# A helical minibinder on the Immunity repressor: side chains at the interface

A lone tryptophan, held in a loop, is the most distinctive residue of the site examined here on the Immunity repressor. Around it lie a tyrosine, a short run of strand and a helix bearing both acidic and aromatic side chains. The binder is an 82-residue helical minibinder. No laboratory measurements stand behind this account: the structures and the effects on binding are all computational predictions.

Target sequence: MTAQGMTIYEPFTLGRLIKNLRDLPPDTKVRGLDGIVHSYRGWYERNATTPTGLVNTAGDLADFYQSDIGETMGGWKGGDYIISADELIYYADYGDSGPLIIGLEPTEDDGTYTPVLLADRHYLL

Starting binder sequence: NRDIEEGQRKLALLRRLLEGKRAGVPAEEIAEEMERRGFDYPETLSLYSPSEAQLERAFERFDVVLRRNEEEEERRERERRQ

Folding the sequences together gives this model.
């Protein structure tokens, strides 16, 4: 098997996002996440979080997202769903399409962390 | 600051939903009310579906986040005036 020098991004589950937030010092500034999970495009089995310009701390965000795991939320077309740490998390307004979150990295401007989105890391294979 | 204005609108939405949940307002009625105020109908339904306790937690958490951002913006505004 050949190990080649391609960067492979593994999309984040909600659980992986929480772990990455927990790995940071709790007062680390994070822009772009509000700690609220909703269904991606109103579907029962997919997580999304709404884009925002607000700044929060890594510790609070991890707590916010963690507290929603296992909770029941209503879907738009009826029926409830259970928020799962094992499902991928999209960066999208409710009802809209949006990219997967694939990372959490500091910006060059001020070191504030932001989600890394699949659309921002394109590859030719 | 557009981010703060958007956050203030979301906090106002969460506050009204918490009040409505406590008063037993049907989901369709509050979603229609909020749509007339410029809020997204499907988002309102989604945010209103959880229990009162879940909605209260969402409001309190967002209030903390928004207040921190407002205080930072006020500090930056004062610096620009000097």
């Amino acid at each position: 098997m050949t190990a080649q020098g391609m960067t492979i991004y593994e999309p984040f589950t909600l659980g992986r996002l929480i772990k990455n937030l927990r790995d940071l010092p709790p007062d680390t500034k994070v822009r772009g996440l509000d700690g609220i999970v909703h269904s991606y495009r109103g579907w029962y089995e997919r997580n999304a979080t709404t884009p925002t310009g607000l700044v929060n701390t890594a510790g609070d965000l991890a707590d916010f997202y963690q507290s929603d795991i296992g909770e029941t939320m209503g879907g738009w077309k009826g029926g409830d769903y259970i928020i799962s740490a094992d499902e991928l998390i999209y960066y999208a307004d409710y009802g809209d399409s949006g990219p997967l979150i694939i990372g959490l990295e500091p910006t060059e401007d001020d070191g504030t962390y932001t989600p890394v989105l699949l659309a921002d890391r394109h590859y030719l294979l | 600051n557009r981010d703060i204005e958007e956050g203030q609108r979301k906090l106002a939405l969460l506050r009204r939903l918490l009040e409505g949940k406590r008063a037993g307002v049907p989901a369709e009625e509050i979603a229609e009310e909020m749509e007339r105020r410029g809020f997204d109908y499907p988002e309102t339904l989604s945010l209103y579906s959880p229990s009162e306790a879940q909605l209260e937690r969402a409001f309190e958490r967002f209030d903390v986040v928004l207040r921190r951002n407002e205080e930072e913006e006020e500090r930056r505004e004062r610096e620009r005036r000097q």

The tryptophan is target Trp76, and its tyrosine neighbor is target Tyr94. In the starting model, helix 3 of the binder lies near Tyr94 and the strand residue Gly74. Helix 4 runs along target Leu54, Val55 and Asn56 and the target helix containing Asp60, Phe64, Ser67 and Asp68. Helix 1 adds Asp3 against target Gly53 and Lys10 in a salt bridge with target Asp34. Each variant below is built on the running best, which at first is the starting design.

## Gly53 and the Phe64 helix

The first variant carries D3Q. Asp3, on binder helix 1, packs against target Gly53. Predicted binding is reduced, and the starting design remains the running best. Gln3 still packs on Gly53 and adds a hydrogen bond to its backbone, while binder Phe62 gains contact with target Asp34. These contacts do not explain the loss; an added hydrogen bond is evidently no guarantee of a better design.

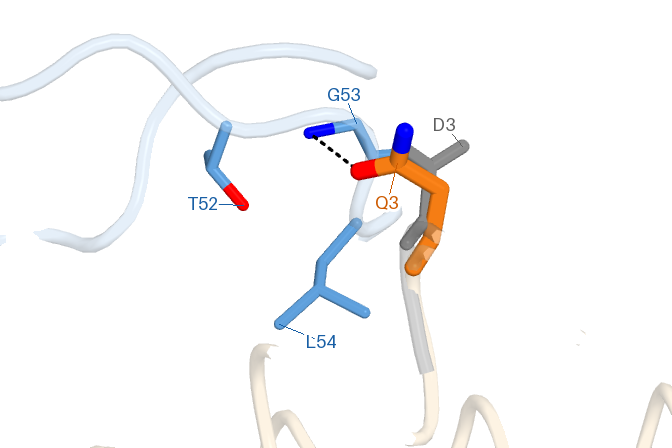
Close-up of D3Q near target Thr52, Gly53 and Leu54, with the old side chain in gray, the new one in orange and the target's residues in blue. Dashes in these pictures mark polar contacts in a single prediction; the description keeps to bonds found in a majority of the models.

The next variant carries R61N. Arg61, on binder helix 4, packs on target Phe64, hydrogen-bonds to Ser67 and forms a salt bridge with Asp68. The mutation is predicted to stabilize the complex, and R61N enters the running best. Asn61 keeps only the packing on Phe64, and binder Phe62 now touches target Asp34. The gain comes despite the lost polar contacts. One possible reason is that a smaller, neutral side chain gives up less favorable contact with water when it is buried.

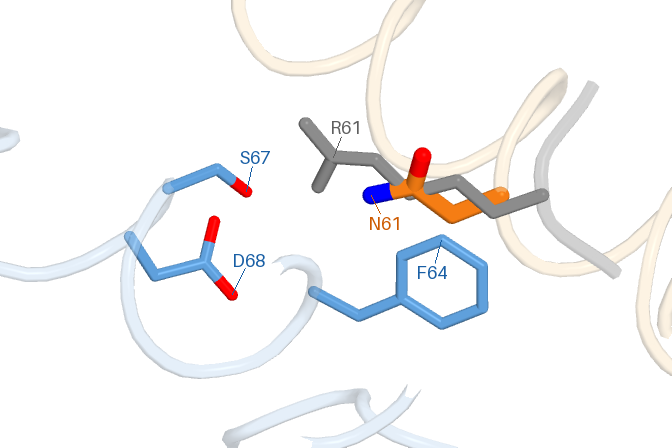
Close-up of R61N beside target Phe64, Ser67 and Asp68.

## Glu71, Val55 and Asp34

R57M + N69L changes two helix 4 positions. Arg57 forms a salt bridge with target Glu71. Asn69 packs on target Leu54 and Val55 and hydrogen-bonds to the backbone of Val55. Together the mutations are predicted to destabilize the complex strongly, and the running best stands. The model no longer places the binder reliably, so no new contacts can be read. Methionine cannot replace arginine's charge, nor leucine asparagine's hydrogen bond, and either loss may contribute; the pair does not separate them.

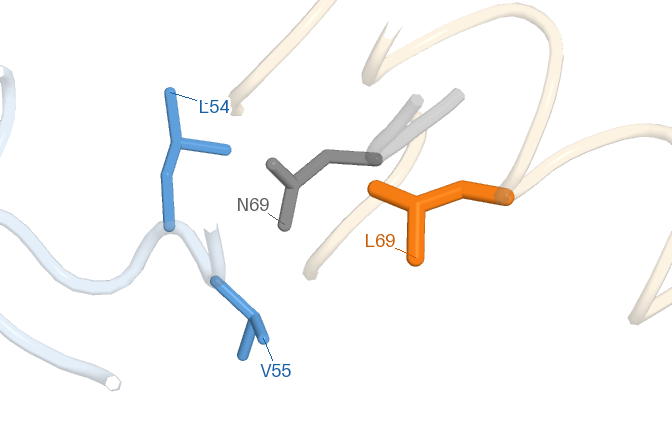
Close-up of N69L near target Leu54 and Val55.

K10L + N61D pairs a helix 1 position with a helix 4 position. Lys10 holds the salt bridge with target Asp34, and Asn61 packs on target Phe64. Predicted binding is greatly reduced, so neither mutation is kept. Leu10 makes only slight contact with Asp34 and Ile36, whereas Asp61 still packs on Phe64. The whole pose shifts, and binder Asn69 loses its packing on Val55. Removing a positive charge and adding a negative one probably suits this acidic surface poorly, though the share of each mutation is not resolved here.

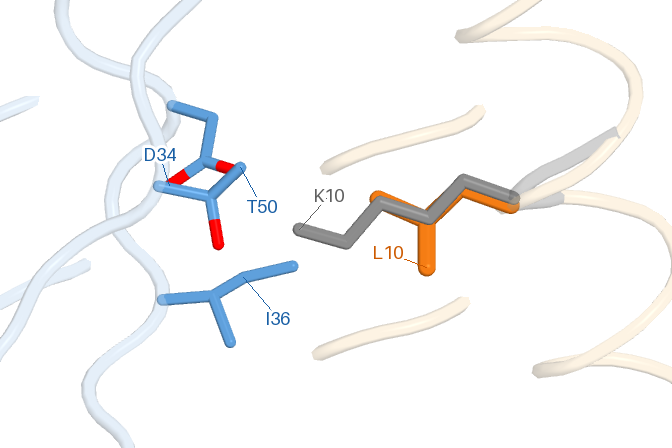
Close-up of K10L near target Asp34, Ile36 and Thr50.

## Phe64, Leu54 and the aromatic pair

A31V + V64M joins a residue outside the interface to one within it. Ala31, on helix 2, has no steady contact with the target; binder Val64, on helix 4, packs on target Phe64. Predicted binding is improved, and both mutations join the running best. Val31 still makes no steady contact, and Met64 only grazes target Asp60 and Phe64. Elsewhere, binder Leu47 now packs on Ile36 and Pro50 on Glu71. In exchange, Phe62 loses Asp34, Val65 loses Leu54 and Arg68 loses a hydrogen bond to Asn56. This mixed exchange does not clearly explain the gain, which cannot be assigned to either mutation.

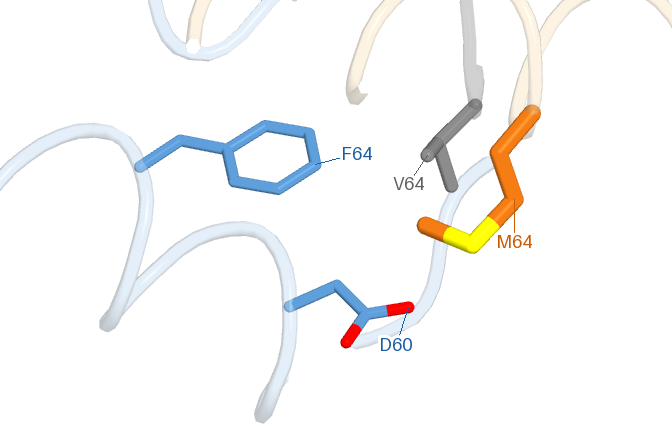
Close-up of V64M near target Asp60 and Phe64.

L47M + F62R alters two hydrophobic contacts. Leu47, on helix 3, packs on target Ile36, and Phe62, on helix 4, packs on target Leu54. The pair is predicted to destabilize the complex by a large margin, leaving the running best as it was. Met47 packs on Tyr94 instead. Arg62 packs on Ile36 and takes over the salt bridge with Asp34, while Lys10 turns to Asp93, which also has the like-charged binder Glu43 close by. Binder Met64 gains packing on target Phe64, but Pro42 loses Tyr94 and Pro50 loses Glu71. Replacing an aromatic side chain at Leu54 with a charged one is a likely cost, although L47M may share in it.

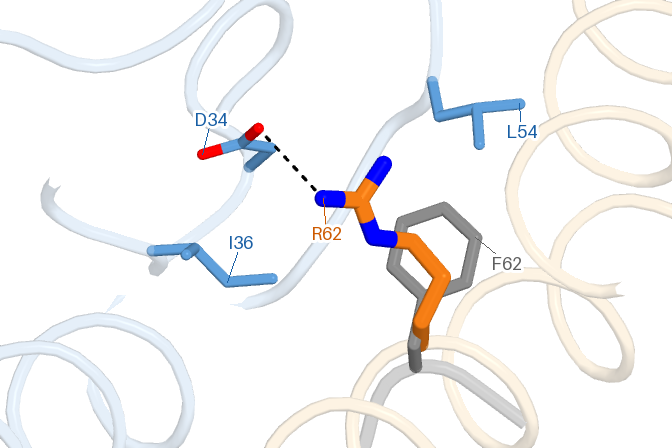
Close-up of F62R near target Asp34, Ile36 and Leu54.

Y41V + S46T acts on helix 3. Tyr41 packs on target Trp76, and Ser46 packs on target Tyr94. Predicted binding is essentially unchanged, and the running best is retained. Val41 has no steady contact, but Thr46 reaches His38, Met73 and Tyr94. Leu47 moves from Ile36 to Tyr94, Arg57 hydrogen-bonds to the backbone of Ser67, and binder Met64 packs on target Phe64. Ser49 loses Met73 and Pro50 loses Glu71. The wider contact of threonine may offset the loss of the aromatic ring at Trp76, but the two effects are not separated.

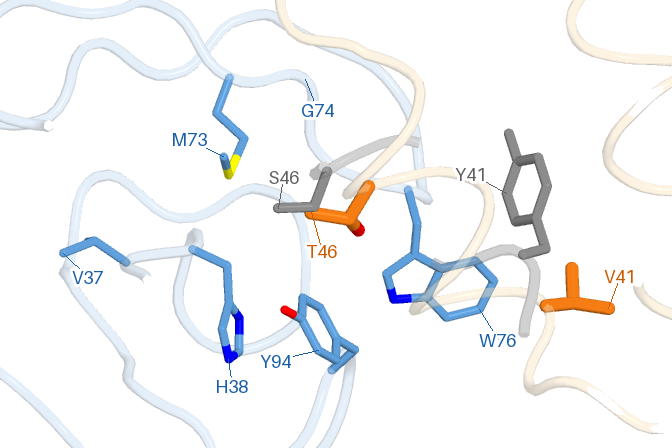
Close-up of Y41V and S46T among target Val37, His38, Met73, Gly74, Trp76 and Tyr94.

## The Gly74 strand and the Ser67–Asp68 edge

S49D + V65P touches helices 3 and 4. Ser49 packs on target Met73 and hydrogen-bonds to the backbone of Gly74. Val65 packs on target Asn56 and Phe64. The complex is predicted to be strongly destabilized, and neither mutation is carried forward. The binder's placement is again unreliable, so the new side chains have no contacts worth interpreting. Proline fits poorly within a helix, which makes V65P a plausible contributor; the effect of S49D remains unknown.

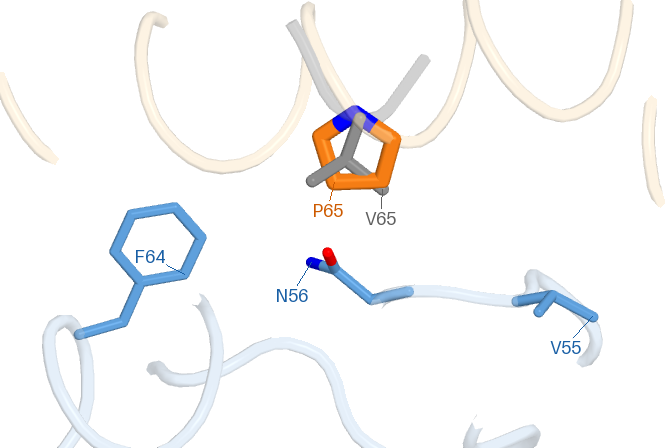
Close-up of V65P near target Val55, Asn56 and Phe64.

Q54V + L66K changes two more residues of helix 4. Gln54 hydrogen-bonds to target Ser67 and Asp68 and packs on Ser67 and Glu71. Leu66 just brushes target Leu54. Predicted binding falls sharply, and the running best does not change. Val54 keeps only Glu71, and Lys66 has no steady contact. Arg57 gains hydrogen bonds to both the side chain and the backbone of Ser67, and Pro50 moves from Glu71 to Met73. Leu47 loses Ile36 and Ser49 loses Met73. Valine cannot replace glutamine's hydrogen bonds, a likely part of the loss, but L66K is not ruled out.

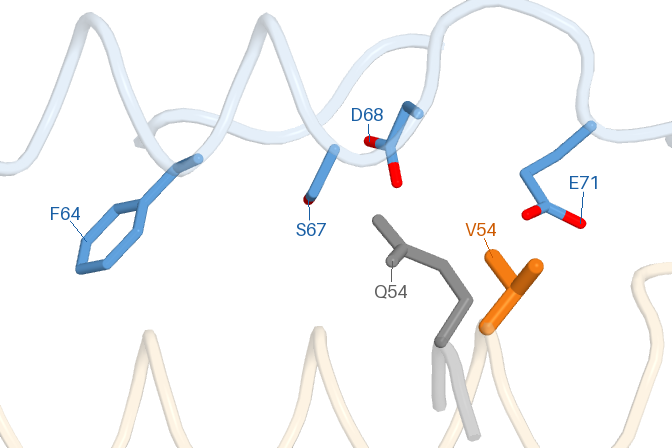
Close-up of Q54V near target Phe64, Ser67, Asp68 and Glu71.

## Gly53 and Leu54

D3I + L47M returns to helix 1 and also changes helix 3. Asp3 packs on target Gly53; Leu47 packs on target Ile36. Predicted binding is reduced, and the running best remains in place. Ile3 packs on both Gly53 and Leu54, while Met47 makes only light contact with Tyr94. Pro50 exchanges Glu71 for Met73. Broader packing at position 3 does not bring a better prediction, and the weakened contact at position 47 may matter more.

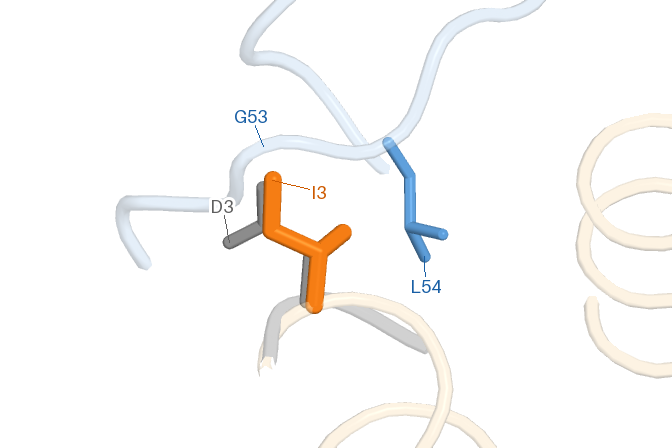
Close-up of D3I near target Gly53 and Leu54.

F62L + N69K changes two neighbors along helix 4. Phe62 packs on target Leu54. Asn69 also packs there and hydrogen-bonds to the backbone of Val55. The variant is predicted to be much less stable in complex, so it is not adopted. Leu62 scarcely reaches Leu54; Lys69 keeps the hydrogen bond but not the packing. The pose shifts: Asp3 moves from Gly53 to Val55, Lys10 packs on Asp34 and Leu54, and Pro42 loses Trp76 and Tyr94. Leucine's smaller surface probably fills the space beside Leu54 less well than phenylalanine, though N69K may also contribute.

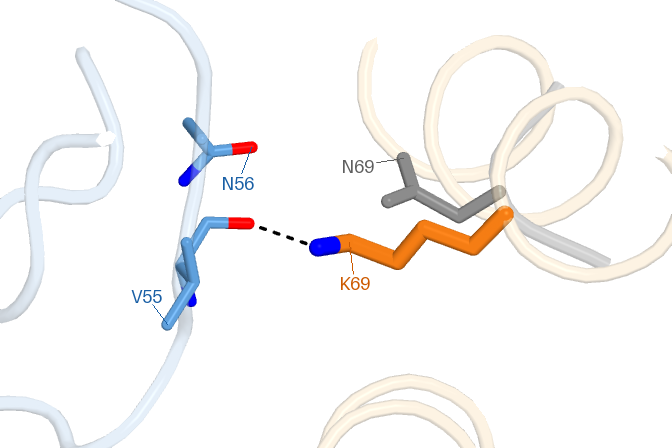
Close-up of N69K near target Val55 and Asn56, with the old binder laid onto the new pose.

D3S + L47M offers a smaller residue at position 3. As before, Asp3 packs on target Gly53 and Leu47 on target Ile36. The pair is predicted to destabilize the complex, and the running best is kept. Ser3 stays on Gly53, and Met47 packs on Tyr94. Pro50 shifts from Glu71 to Met73, binder Met64 gains target Phe64, and Val65 gains Leu54. Two hydrogen bonds disappear: one from the backbone of Ser51 to Glu71, the other from Gln54 to Ser67. Their loss may contribute, but neither mutation can be singled out.

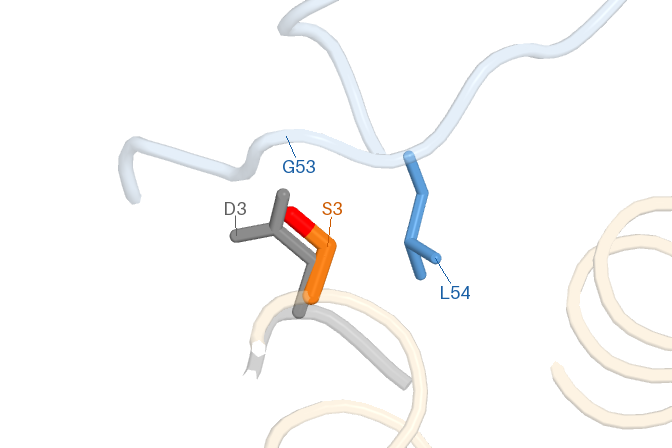
Close-up of D3S near target Gly53 and Leu54.

## Phe64, Trp76 and Gly53 one at a time

N61D now stands alone. Asn61, on helix 4, packs on target Phe64. The mutation is predicted to destabilize the complex strongly, and Asn61 stays in the running best. Asp61 keeps the Phe64 contact, and binder Met64 gains one to the same residue, while Leu47 loses Ile36 and Pro50 loses Glu71. With the packing preserved, the added negative charge is the likely problem: target Asp68 is close enough to have paired with the original Arg61.

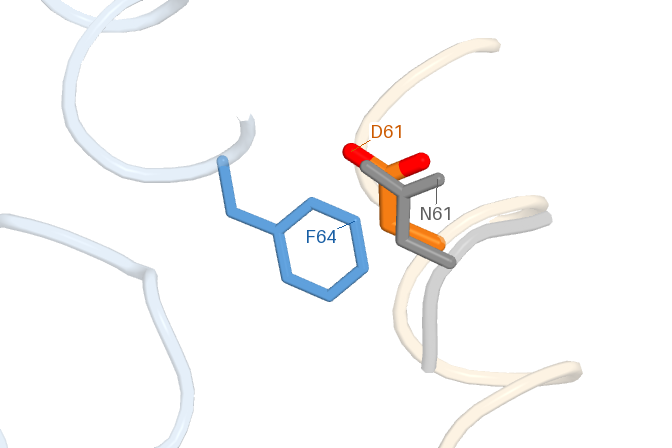
Close-up of N61D near target Phe64.

L45V trims a helix 3 side chain that packs on target Trp76. Predicted binding is unchanged, so the running best keeps Leu45. Val45 still packs on Trp76, and Arg68 gains a hydrogen bond to Asn56. Both side chains are hydrophobic, which probably explains why the tryptophan accepts either.

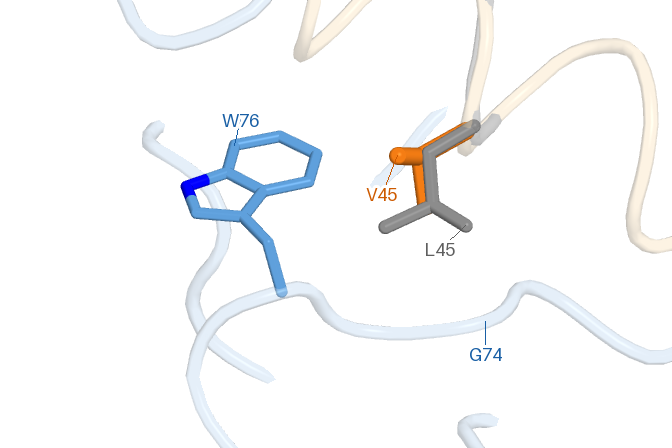
Close-up of L45V near target Gly74 and Trp76.

D3T tests position 3 by itself. Asp3 packs on target Gly53. The prediction shows no meaningful change, and the running best is not replaced. Thr3 packs on both Gly53 and Leu54. The extra contact brings no visible benefit, and the negative charge of Asp3 does not appear essential.

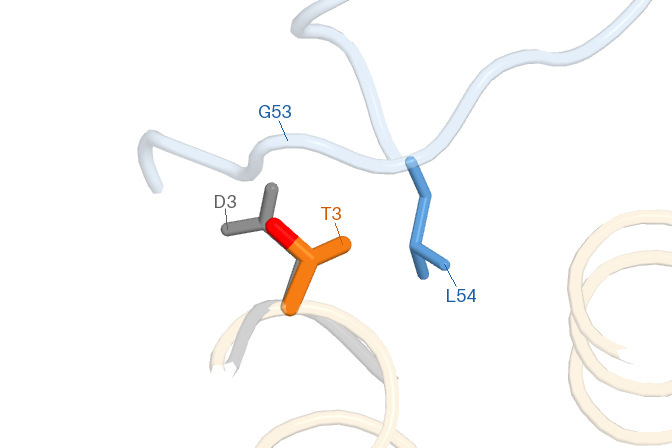
Close-up of D3T near target Gly53 and Leu54.

## Around Leu54, Tyr94 and the strand

G7F + E43L introduces two larger hydrophobic side chains. Gly7, on helix 1, lightly touches target Leu54, and Glu43, on helix 3, packs on target Tyr94. The complex is predicted to be strongly destabilized, and the running best survives. The binder cannot be placed with confidence, leaving no new contacts to interpret. Phenylalanine may be too bulky where glycine lies close to the target, but the pair does not isolate that effect.

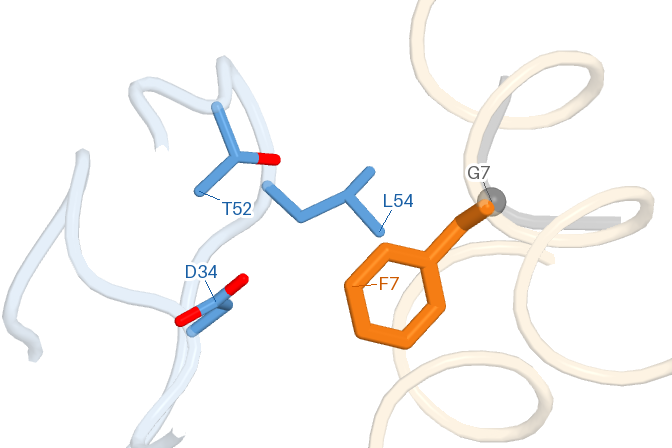
Close-up of G7F near target Asp34, Thr52 and Leu54.

D3A + S46I + P50F + Q54R spans much of the interface. Asp3 packs on target Gly53, Ser46 on Tyr94, and Pro50, in a loop, on Glu71. Gln54 hydrogen-bonds to Ser67 and Asp68 and packs on Ser67 and Glu71. Predicted binding is improved, and all four mutations enter the running best. Ala3 and Ile46 keep their predecessors' contacts. Phe50 packs on Ile36 and Met73, and Arg54 forms a salt bridge with Asp68, packs on Asp68 and Glu71, and hydrogen-bonds to the backbone of Val37. Leu47 moves from Ile36 to Tyr94, Arg57 hydrogen-bonds to the backbone of Ser67, and binder Met64 packs on target Phe64. Ser49 loses Met73, and the Ser51 backbone loses Glu71. Added hydrophobic surface and a positive charge facing acidic residues offer a likely explanation, with no way to divide the credit.

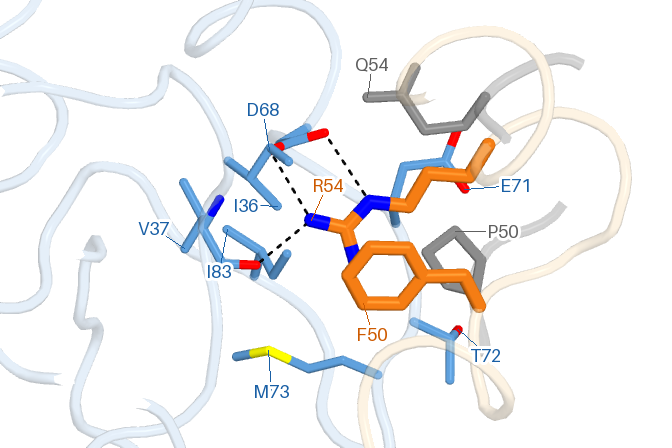
Close-up of P50F and Q54R among target Ile36, Val37, Asp68, Glu71, Thr72, Met73 and Ile83.

## The overall best design

The best design is this four-mutation variant. Relative to the start it carries D3A, A31V, S46I, P50F, Q54R, R61N and V64M, and its predicted binding is improved by a large margin.

Final binder sequence: NRAIEEGQRKLALLRRLLEGKRAGVPAEEIVEEMERRGFDYPETLILYSFSEARLERAFENFDMVLRRNEEEEERRERERRQ

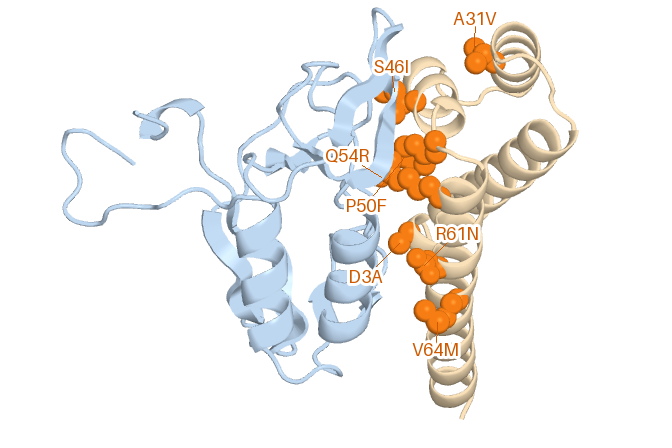
The whole final complex, with the target in pale blue, the binder in pale orange and the side chains that differ from the start as orange spheres.

## What this target wants from a binder

The predictions favor a positively charged or polar edge against the target's acidic residues. In the final model, Arg54 pairs with Asp68, Arg57 with Glu71, Arg68 with Asp60 and Lys10 with Asp34. Positive charge is not useful everywhere, however: at position 61, neutral asparagine is preferred to arginine, and aspartate is strongly disfavored even alone.

Beside Leu54, phenylalanine at position 62 looks best; arginine and leucine both appear in much weaker variants, though always with a second mutation. Asparagine at position 69 combines packing with a hydrogen bond to the Val55 backbone, and its replacements carry the same caveat. Near Ile36, Met73 and Tyr94, the best design places hydrophobic Phe50 and Ile46. Trp76 accepts leucine or valine at position 45.

Position 3 favors caution over reach: alanine belongs to the best design and threonine is neutral, while glutamine alone is unfavorable. Leu47 is worth keeping provisionally, since every variant with L47M is predicted to be worse, but never with that mutation alone. Proline at position 65 and phenylalanine at position 7 are also best avoided, with similar doubt, because each was tried only in a pair.